# Nanobody substitutions against a Planctomycetota anti-sigma factor antagonist

Target, an anti-sigma factor antagonist from Planctomycetota: MPYSLSKHGAAVVAHLTGTVSGSDWVKLIDDLDELIGRGPSRVVLDLTDLESIDSSGLGSIVQLVSRCRMRGSAVGIANPNAFVTGVLEVTRLDQWIGVSKTVDQAIADVGMTS

Starting nanobody: QVQLQESGGGLVQAGGSLRLSCAASGNTSRIYIMGWYRQAPGKEREFVAAILTVGITFYADSVKGRFTISRDNAKNTVYLQMNSLKPEDTAVYYCASNLTDYWGQGTQVTVSS

Computed backbone of the complex, before any changes:
Amino acid sequence: MPYSLSKHGAAVVAHLTGTVSGSDWVKLIDDLDELIGRGPSRVVLDLTDLESIDSSGLGSIVQLVSRCRMRGSAVGIANPNAFVTGVLEVTRLDQWIGVSKTVDQAIADVGMTS
Amino acid sequence: QVQLQESGGGLVQAGGSLRLSCAASGNTSRIYIMGWYRQAPGKEREFVAAILTVGITFYADSVKGRFTISRDNAKNTVYLQMNSLKPEDTAVYYCASNLTDYWGQGTQVTVSS
Repeated sequence: MPYSLSKHGAAVVAHLTGTVSGSDWVKLIDDLDELIGRGPSRVVLDLTDLESIDSSGLGSIVQLVSRCRMRGSAVGIANPNAFVTGVLEVTRLDQWIGVSKTVDQAIADVGMTS
Repeated sequence: QVQLQESGGGLVQAGGSLRLSCAASGNTSRIYIMGWYRQAPGKEREFVAAILTVGITFYADSVKGRFTISRDNAKNTVYLQMNSLKPEDTAVYYCASNLTDYWGQGTQVTVSS
């Protein structure tokens, strides 16, 4: 599995690895829905071990963030590598989605919304 | 802030085409992504398509190959070209800036069989 989910208090951290396919993103969204349940939550995408991202992966992230925010969940990105950071900056997605250097900082940042 | 005005909805026969427009006005300098959602009666609002300021596009699987999103940066306007329409495309279509920050009022699309 190219991802794992863990609870860190009120936050759910999704740790992504390697290269994540479109079907893996669908599974991730379904697993997040089950784990979060009903009502606002805090979601962190931990990209520490994500090697690269293509347009399919960007679209999946966009759809995930959109779905989370429509449910009132706060969402942030943690620790992308230099390549993924560059993609997020060129696309300006880093200004739409909060990006932090560490998972702990991202957890703190999503906890400050509302 | 940002105001969004949709247009172009209507009644069309299955297999037909429509082109939706969404004009953004107000403080548009912080719009990084524009998109379309739709909501059919009795269903949750669902993602349809999005376009980034840099022109990269994304589509829901159900509309890939049939719908095309584009933008005119000079007019702050985003378009959704909908081809090969099916009855299941019947919905109110909403334009959104930064996907969930600001919404238009919606435009009805009805596809008859």

The site combines a helical face of the target, running from Leu58 to Met70, with a patch formed by Thr91, Arg92, Leu93, Gln95 and Trp96. The nanobody's framework lies along the face, while its CDR loops reach the patch. All structures and binding outcomes here come from computational prediction rather than measurement. Numbering is sequential along each chain, not by an antibody scheme, and substitutions always refer to the binder.

## Leu52Thr/Thr53Ser

In CDR2, Leu52 rests against target Thr91 and Leu93, while Thr53 makes no lasting contact. The variant's predicted binding outperforms that of the starting nanobody, and it becomes the working design. Thr52 keeps the Thr91 contact and hydrogen-bonds to that residue's backbone, and Ser53 grazes target Arg92. Binder Glu44 also gains a salt bridge to target Arg71. The added polar contacts may explain the gain.

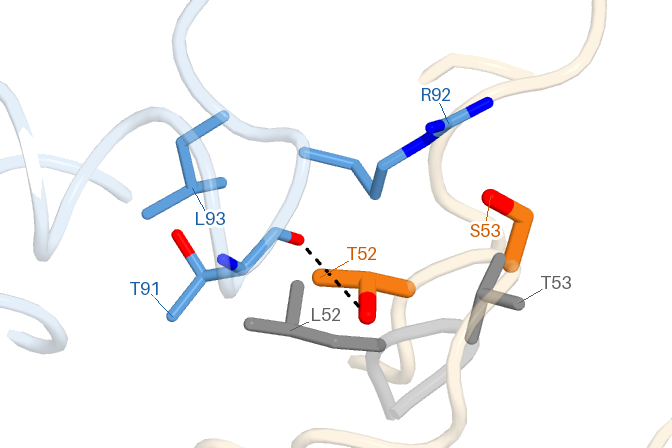
Leu52Thr/Thr53Ser near target Thr91, Arg92 and Leu93, with old side chains gray, new ones orange and target residues blue. These views use one predicted model apiece and draw its polar contacts as dashes; only those that persist from model to model count as bonds in the text.

## Tyr32Glu/Ile33Val

Both CDR1 residues touch target Trp96, and Tyr32 also meets Gln95. This variant is expected to lose much affinity. Glu32 forms a salt bridge with target Arg92 but leaves Trp96, which Val33 still touches. The charge pair apparently cannot replace the lost nonpolar surface.

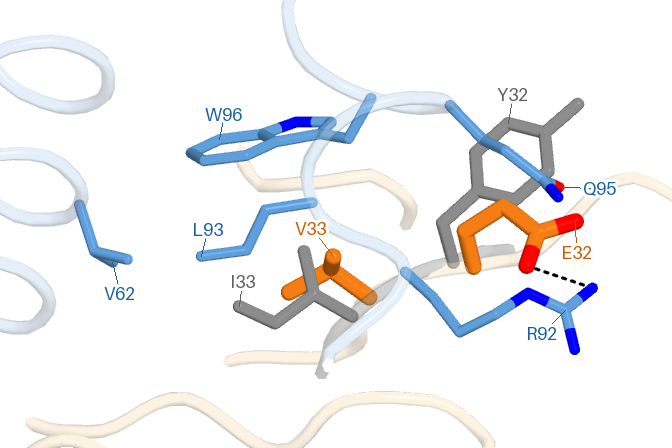
Tyr32Glu/Ile33Val near target Arg92, Gln95 and Trp96.

## Tyr32Asp/Leu99Thr

Tyr32 and the CDR3 residue Leu99 both lie against target Trp96. The computed verdict is strongly detrimental. No reliable pose emerges, possibly because two short polar side chains cover the indole ring poorly.

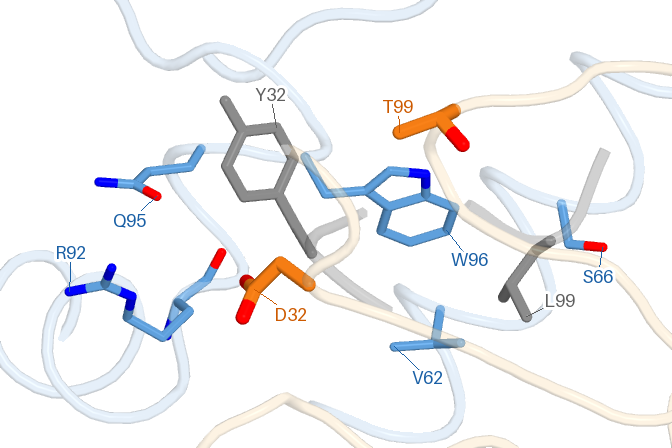
Tyr32Asp/Leu99Thr laid onto the earlier pose, near target Arg92, Gln95 and Trp96.

## Phe58Ser/Asn98Phe

Phe58 in CDR2 covers target Leu58, Gly59, Val62 and Leu93. Asn98 in CDR3 touches target Trp96 and makes a backbone hydrogen bond to it. Predicted engagement fades sharply. The binder has no dependable placement, and either stripping a hydrophobic contact or crowding Trp96 could be responsible.

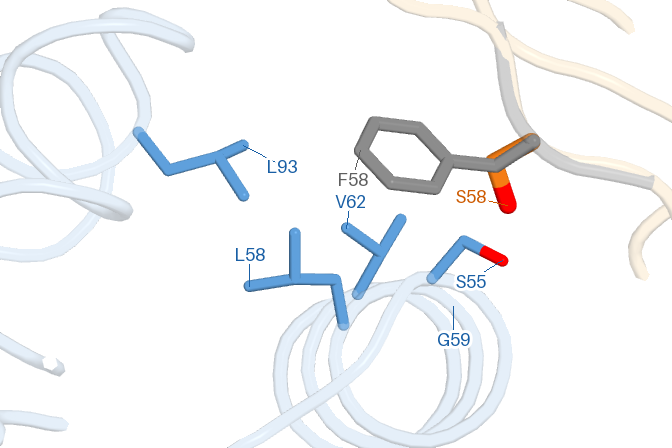
Phe58Ser laid onto the earlier pose, near target Leu58, Gly59, Val62 and Leu93.

## Tyr32His/Phe58Val

These substitutions replace the rings lying against target Gln95 and Trp96 (Tyr32) and around target Val62 (Phe58). Modelled binding falls far below the working design's. His32 hydrogen-bonds to Gln95 but loses Trp96, and Val58 reaches only target Gly59 and Val62. Both side chains probably bury too little surface.

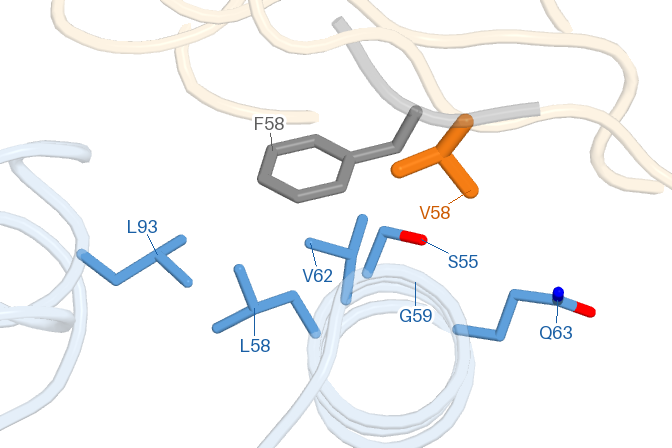
Phe58Val near target Leu58, Gly59, Val62 and Leu93.

## Tyr32His/Ser53Tyr

Tyr32 contacts target Gln95 and Trp96, whereas Ser53 only brushes target Arg92. The variant is predicted to lose affinity. Tyr53 settles against Arg92, but His32 again misses Trp96, and binder Thr52 loses its hydrogen bond to target Thr91. The milder decline suggests that Val58 contributes to the previous design's loss.

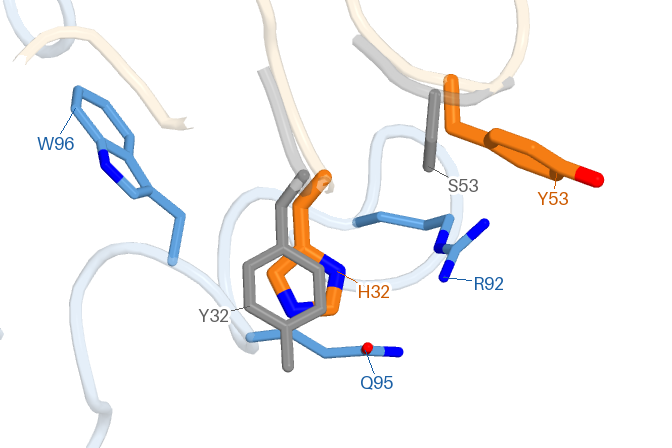
Tyr32His/Ser53Tyr near target Arg92, Gln95 and Trp96.

## Ile56Ser/Asn98Leu

Ile56 in CDR2 leans on target Thr91, and Asn98 on target Trp96. The computation judges the pair highly detrimental. Without a credible pose, contacts cannot show which substitution is at fault.

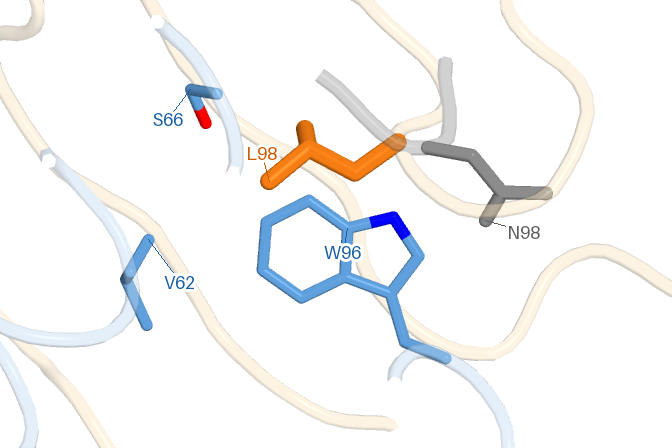
Asn98Leu near target Val62, Ser66 and Trp96.

## Phe58Leu/Asn98Leu

Phe58 spans target Leu58, Gly59, Val62 and Leu93, and Asn98 adjoins target Trp96. Predicted engagement intensifies greatly, and this becomes the working design. The pose shifts: binder Leu58 meets target Ser55, Leu58 and Gly59, while Leu98 lies against Trp96. Binder Tyr32 and Ile33 move off Trp96 onto target Arg92, with Ile33 also reaching Leu93.

The two leucines may allow a better nonpolar fit, although neither can be credited alone. Since the previous design also carries Leu98, its loss probably stems from Ser56 or from pairing Leu98 with Phe58.

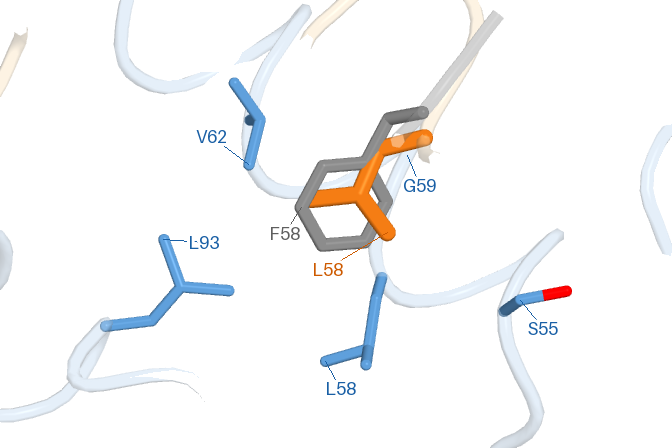
Phe58Leu near target Ser55, Leu58, Gly59, Val62 and Leu93.

## Leu58Tyr/Tyr59Thr

Binder Leu58 sits against target Ser55, Leu58 and Gly59, and binder Tyr59 just reaches Gly59. In the prediction, binding substantially underperforms the working design's. No trustworthy pose is found, perhaps because a bulky, hydroxyl-bearing ring at position 58 fits poorly against the helix.

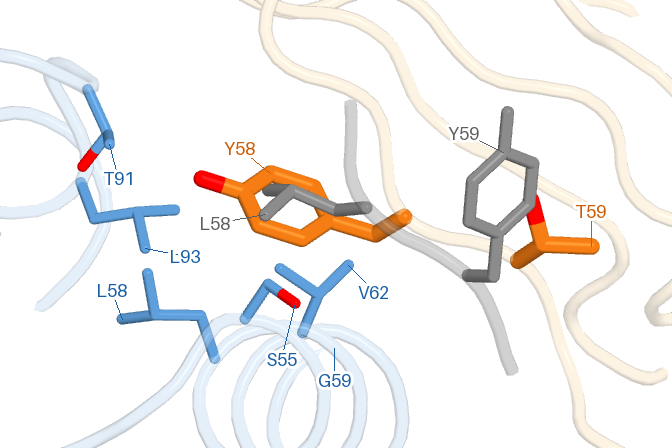
Leu58Tyr/Tyr59Thr near target Ser55, Leu58 and Gly59.

## Thr52Pro/Tyr59Phe

Thr52 contacts target Thr91, and Tyr59 skims target Gly59. The variant is expected to gain affinity and is carried forward as the working design. Pro52 and Phe59 keep the same partners, so the contacts do not explain the gain. Proline may stiffen CDR2 in a suitable shape.

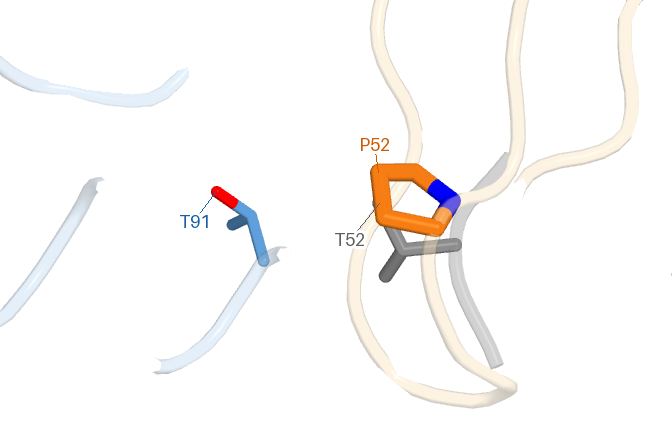
Thr52Pro beside target Thr91.

## Ile33Glu/Leu98Phe

Ile33 rests on target Arg92 and Leu93. Leu98 lies against target Trp96 and, in the current working design, makes a backbone hydrogen bond to it. The modelled effect is severely detrimental. As with the earlier Phe98 design, no reliable pose results. The ring may be too large, and Glu33 would put a charge beside Leu93.

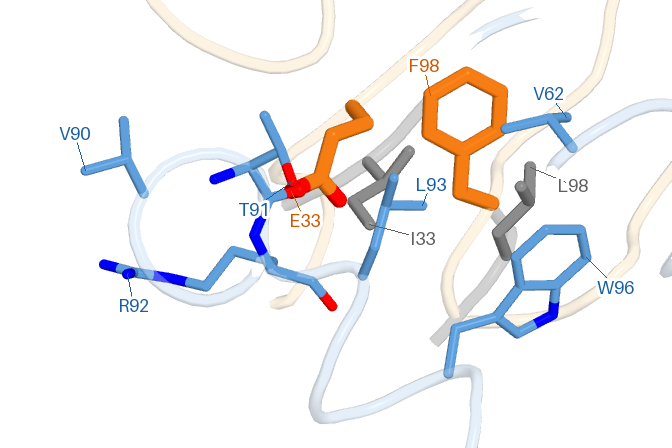
Ile33Glu/Leu98Phe near target Arg92, Leu93 and Trp96.

## Phe59Tyr/Leu98Gln

Phe59 has only a glancing contact with target Gly59, while Leu98 packs against target Trp96. Engagement likely fades in this variant. Tyr59 still grazes Gly59, but Gln98 scarcely reaches Trp96. Binder Thr100 gains a hydrogen bond to Trp96, while binder Ile33 and Leu99 both lose target Arg92. Looser packing across the patch is a plausible cause.

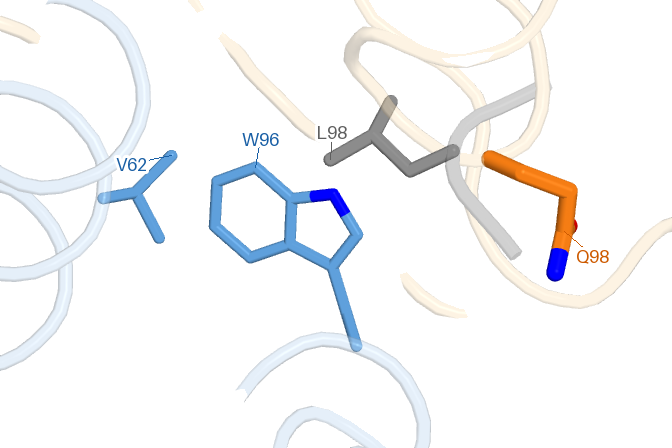
Leu98Gln near target Val62 and Trp96.

## Ile33Met/Leu58Ile

Ile33 touches target Arg92 and Leu93, and binder Leu58 touches target Ser55, Leu58 and Gly59. Computed binding trails the working design's by a wide margin. Met33 extends to target Trp96, while Ile58 trades Ser55 and Gly59 for target Val62. Binder Asp61 loses its backbone hydrogen bond to target Gln63, though other hydrogen bonds form. Both substitutions stay hydrophobic, so shape may be the problem.

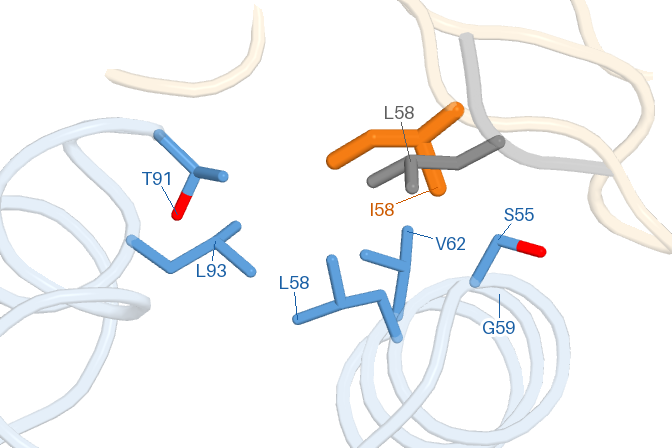
Leu58Ile near target Ser55, Leu58, Gly59 and Val62.

## Leu98Val/Leu99Met

Both leucines contact target Trp96, and Leu99 also reaches target Arg92 and Gln95. A large loss of affinity is predicted. Val98 still touches Trp96 but lacks the backbone hydrogen bond, and both Met99 and binder Ile33 miss Arg92. Valine's branching next to the backbone may distort CDR3.

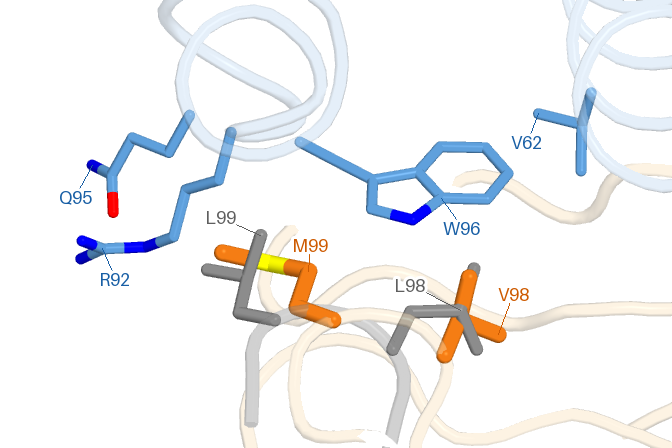
Leu98Val/Leu99Met near target Arg92, Gln95 and Trp96.

## Tyr32Lys/Ile33Lys

Tyr32 and Ile33 both lie along target Arg92, with Ile33 also on Leu93. The predicted verdict is strongly detrimental. The complex has no convincing pose, consistent with lost packing and with repulsion between the lysines and the arginine.

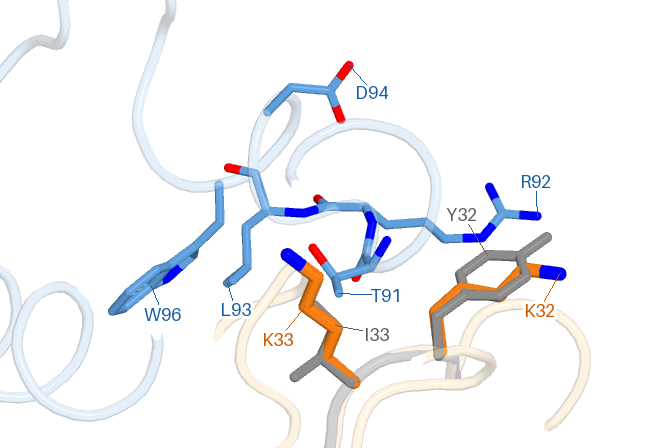
Tyr32Lys/Ile33Lys laid onto the earlier pose, near target Arg92, Leu93 and Asp94.

## Leu98Glu/Leu99Met

Leu98 and Leu99 together cover target Trp96, with Leu99 extending to Arg92 and Gln95. Modelled engagement weakens. Glu98 hardly touches Trp96, Met99 lies on target Leu93 and Trp96, and binder Thr100 gains packing and a hydrogen bond with Trp96. That compensation may be why Glu98 costs less than Val98 alongside Met99. Hydrophobicity alone does not appear sufficient at position 98.

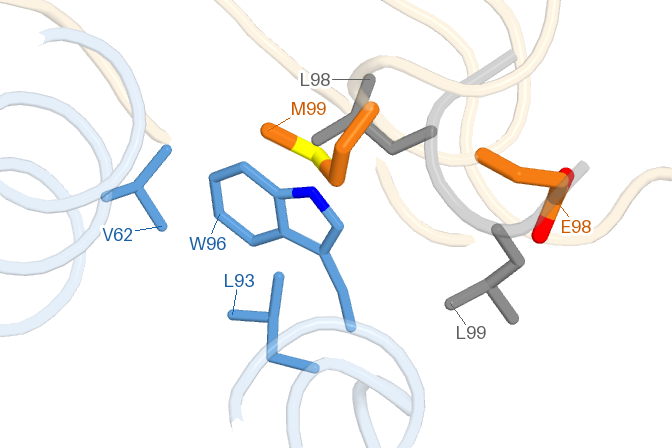
Leu98Glu/Leu99Met near target Val62, Leu93 and Trp96, with the old binder laid onto the new pose.

## Ile33Ser/Ile56Asn

Ile33 contacts target Arg92 and Leu93, and Ile56 contacts target Thr91. Predicted binding is far poorer than the working design's. No dependable pose remains, plausibly because two nonpolar contacts give way to small polar groups.

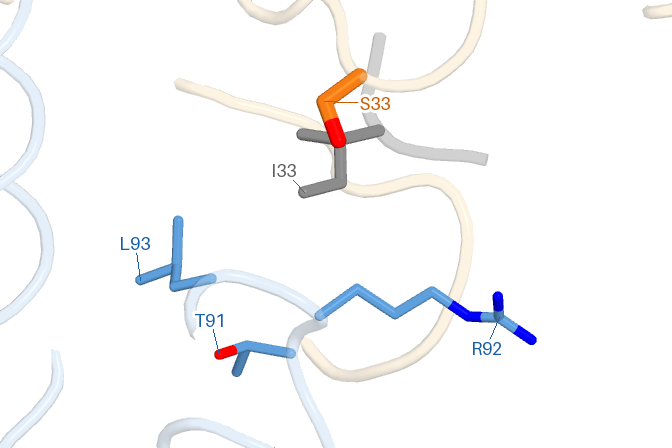
Ile33Ser near target Thr91, Arg92 and Leu93.

## The final design and what the target favors

The best design is the Thr52Pro/Tyr59Phe variant. Relative to the start it carries Leu52Pro/Thr53Ser/Phe58Leu/Tyr59Phe/Asn98Leu, and it is predicted to bind far better, with a confidently modelled interface.

Final sequence: QVQLQESGGGLVQAGGSLRLSCAASGNTSRIYIMGWYRQAPGKEREFVAAIPSVGITLFADSVKGRFTISRDNAKNTVYLQMNSLKPEDTAVYYCASLLTDYWGQGTQVTVSS

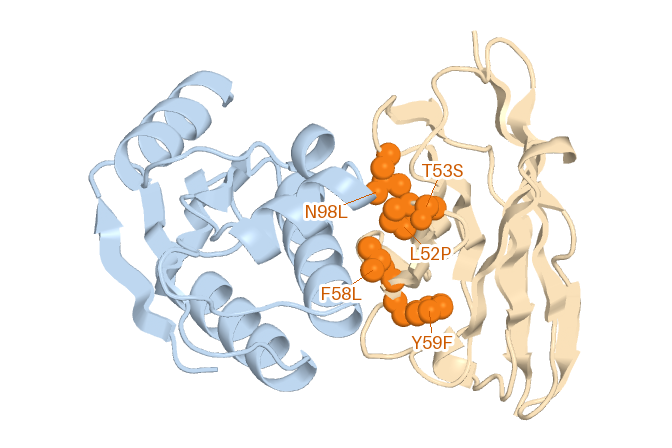
The final complex, with the target pale blue, the binder pale orange and side chains that differ from the start as orange spheres.

The predictions favor closely fitted, largely nonpolar side chains at the target's 91–96 patch. Binder Leu98 and Leu99 cover Trp96, Tyr32 and Ile33 lie along Arg92, and Pro52 and Ile56 meet Thr91. On the helical face, they favor leucine at binder position 58, against target Ser55, Leu58 and Gly59.

The framework supplies further contacts, none of them varied here. Binder Tyr37, Asp61 and Lys64 hydrogen-bond to target Ser66, Gln63 and Ser56, respectively, and binder Glu44 pairs with target Arg38 and Arg71. Binder Phe47 covers target Val62 and Gln63, while binder Arg45 and Trp103 rest on target Met70.

Because substitutions come in pairs, preferences at single positions remain inferences. The predictions disfavor charged or smaller residues at binder positions 32 and 33, even when a salt bridge forms, and small polar residues at 56. They also disfavor serine, valine, isoleucine or tyrosine at 58, phenylalanine, valine, glutamine or glutamate at 98, and threonine or methionine at 99. Matching the shape of the leucines and isoleucines already in place appears to matter more than simply keeping a position hydrophobic.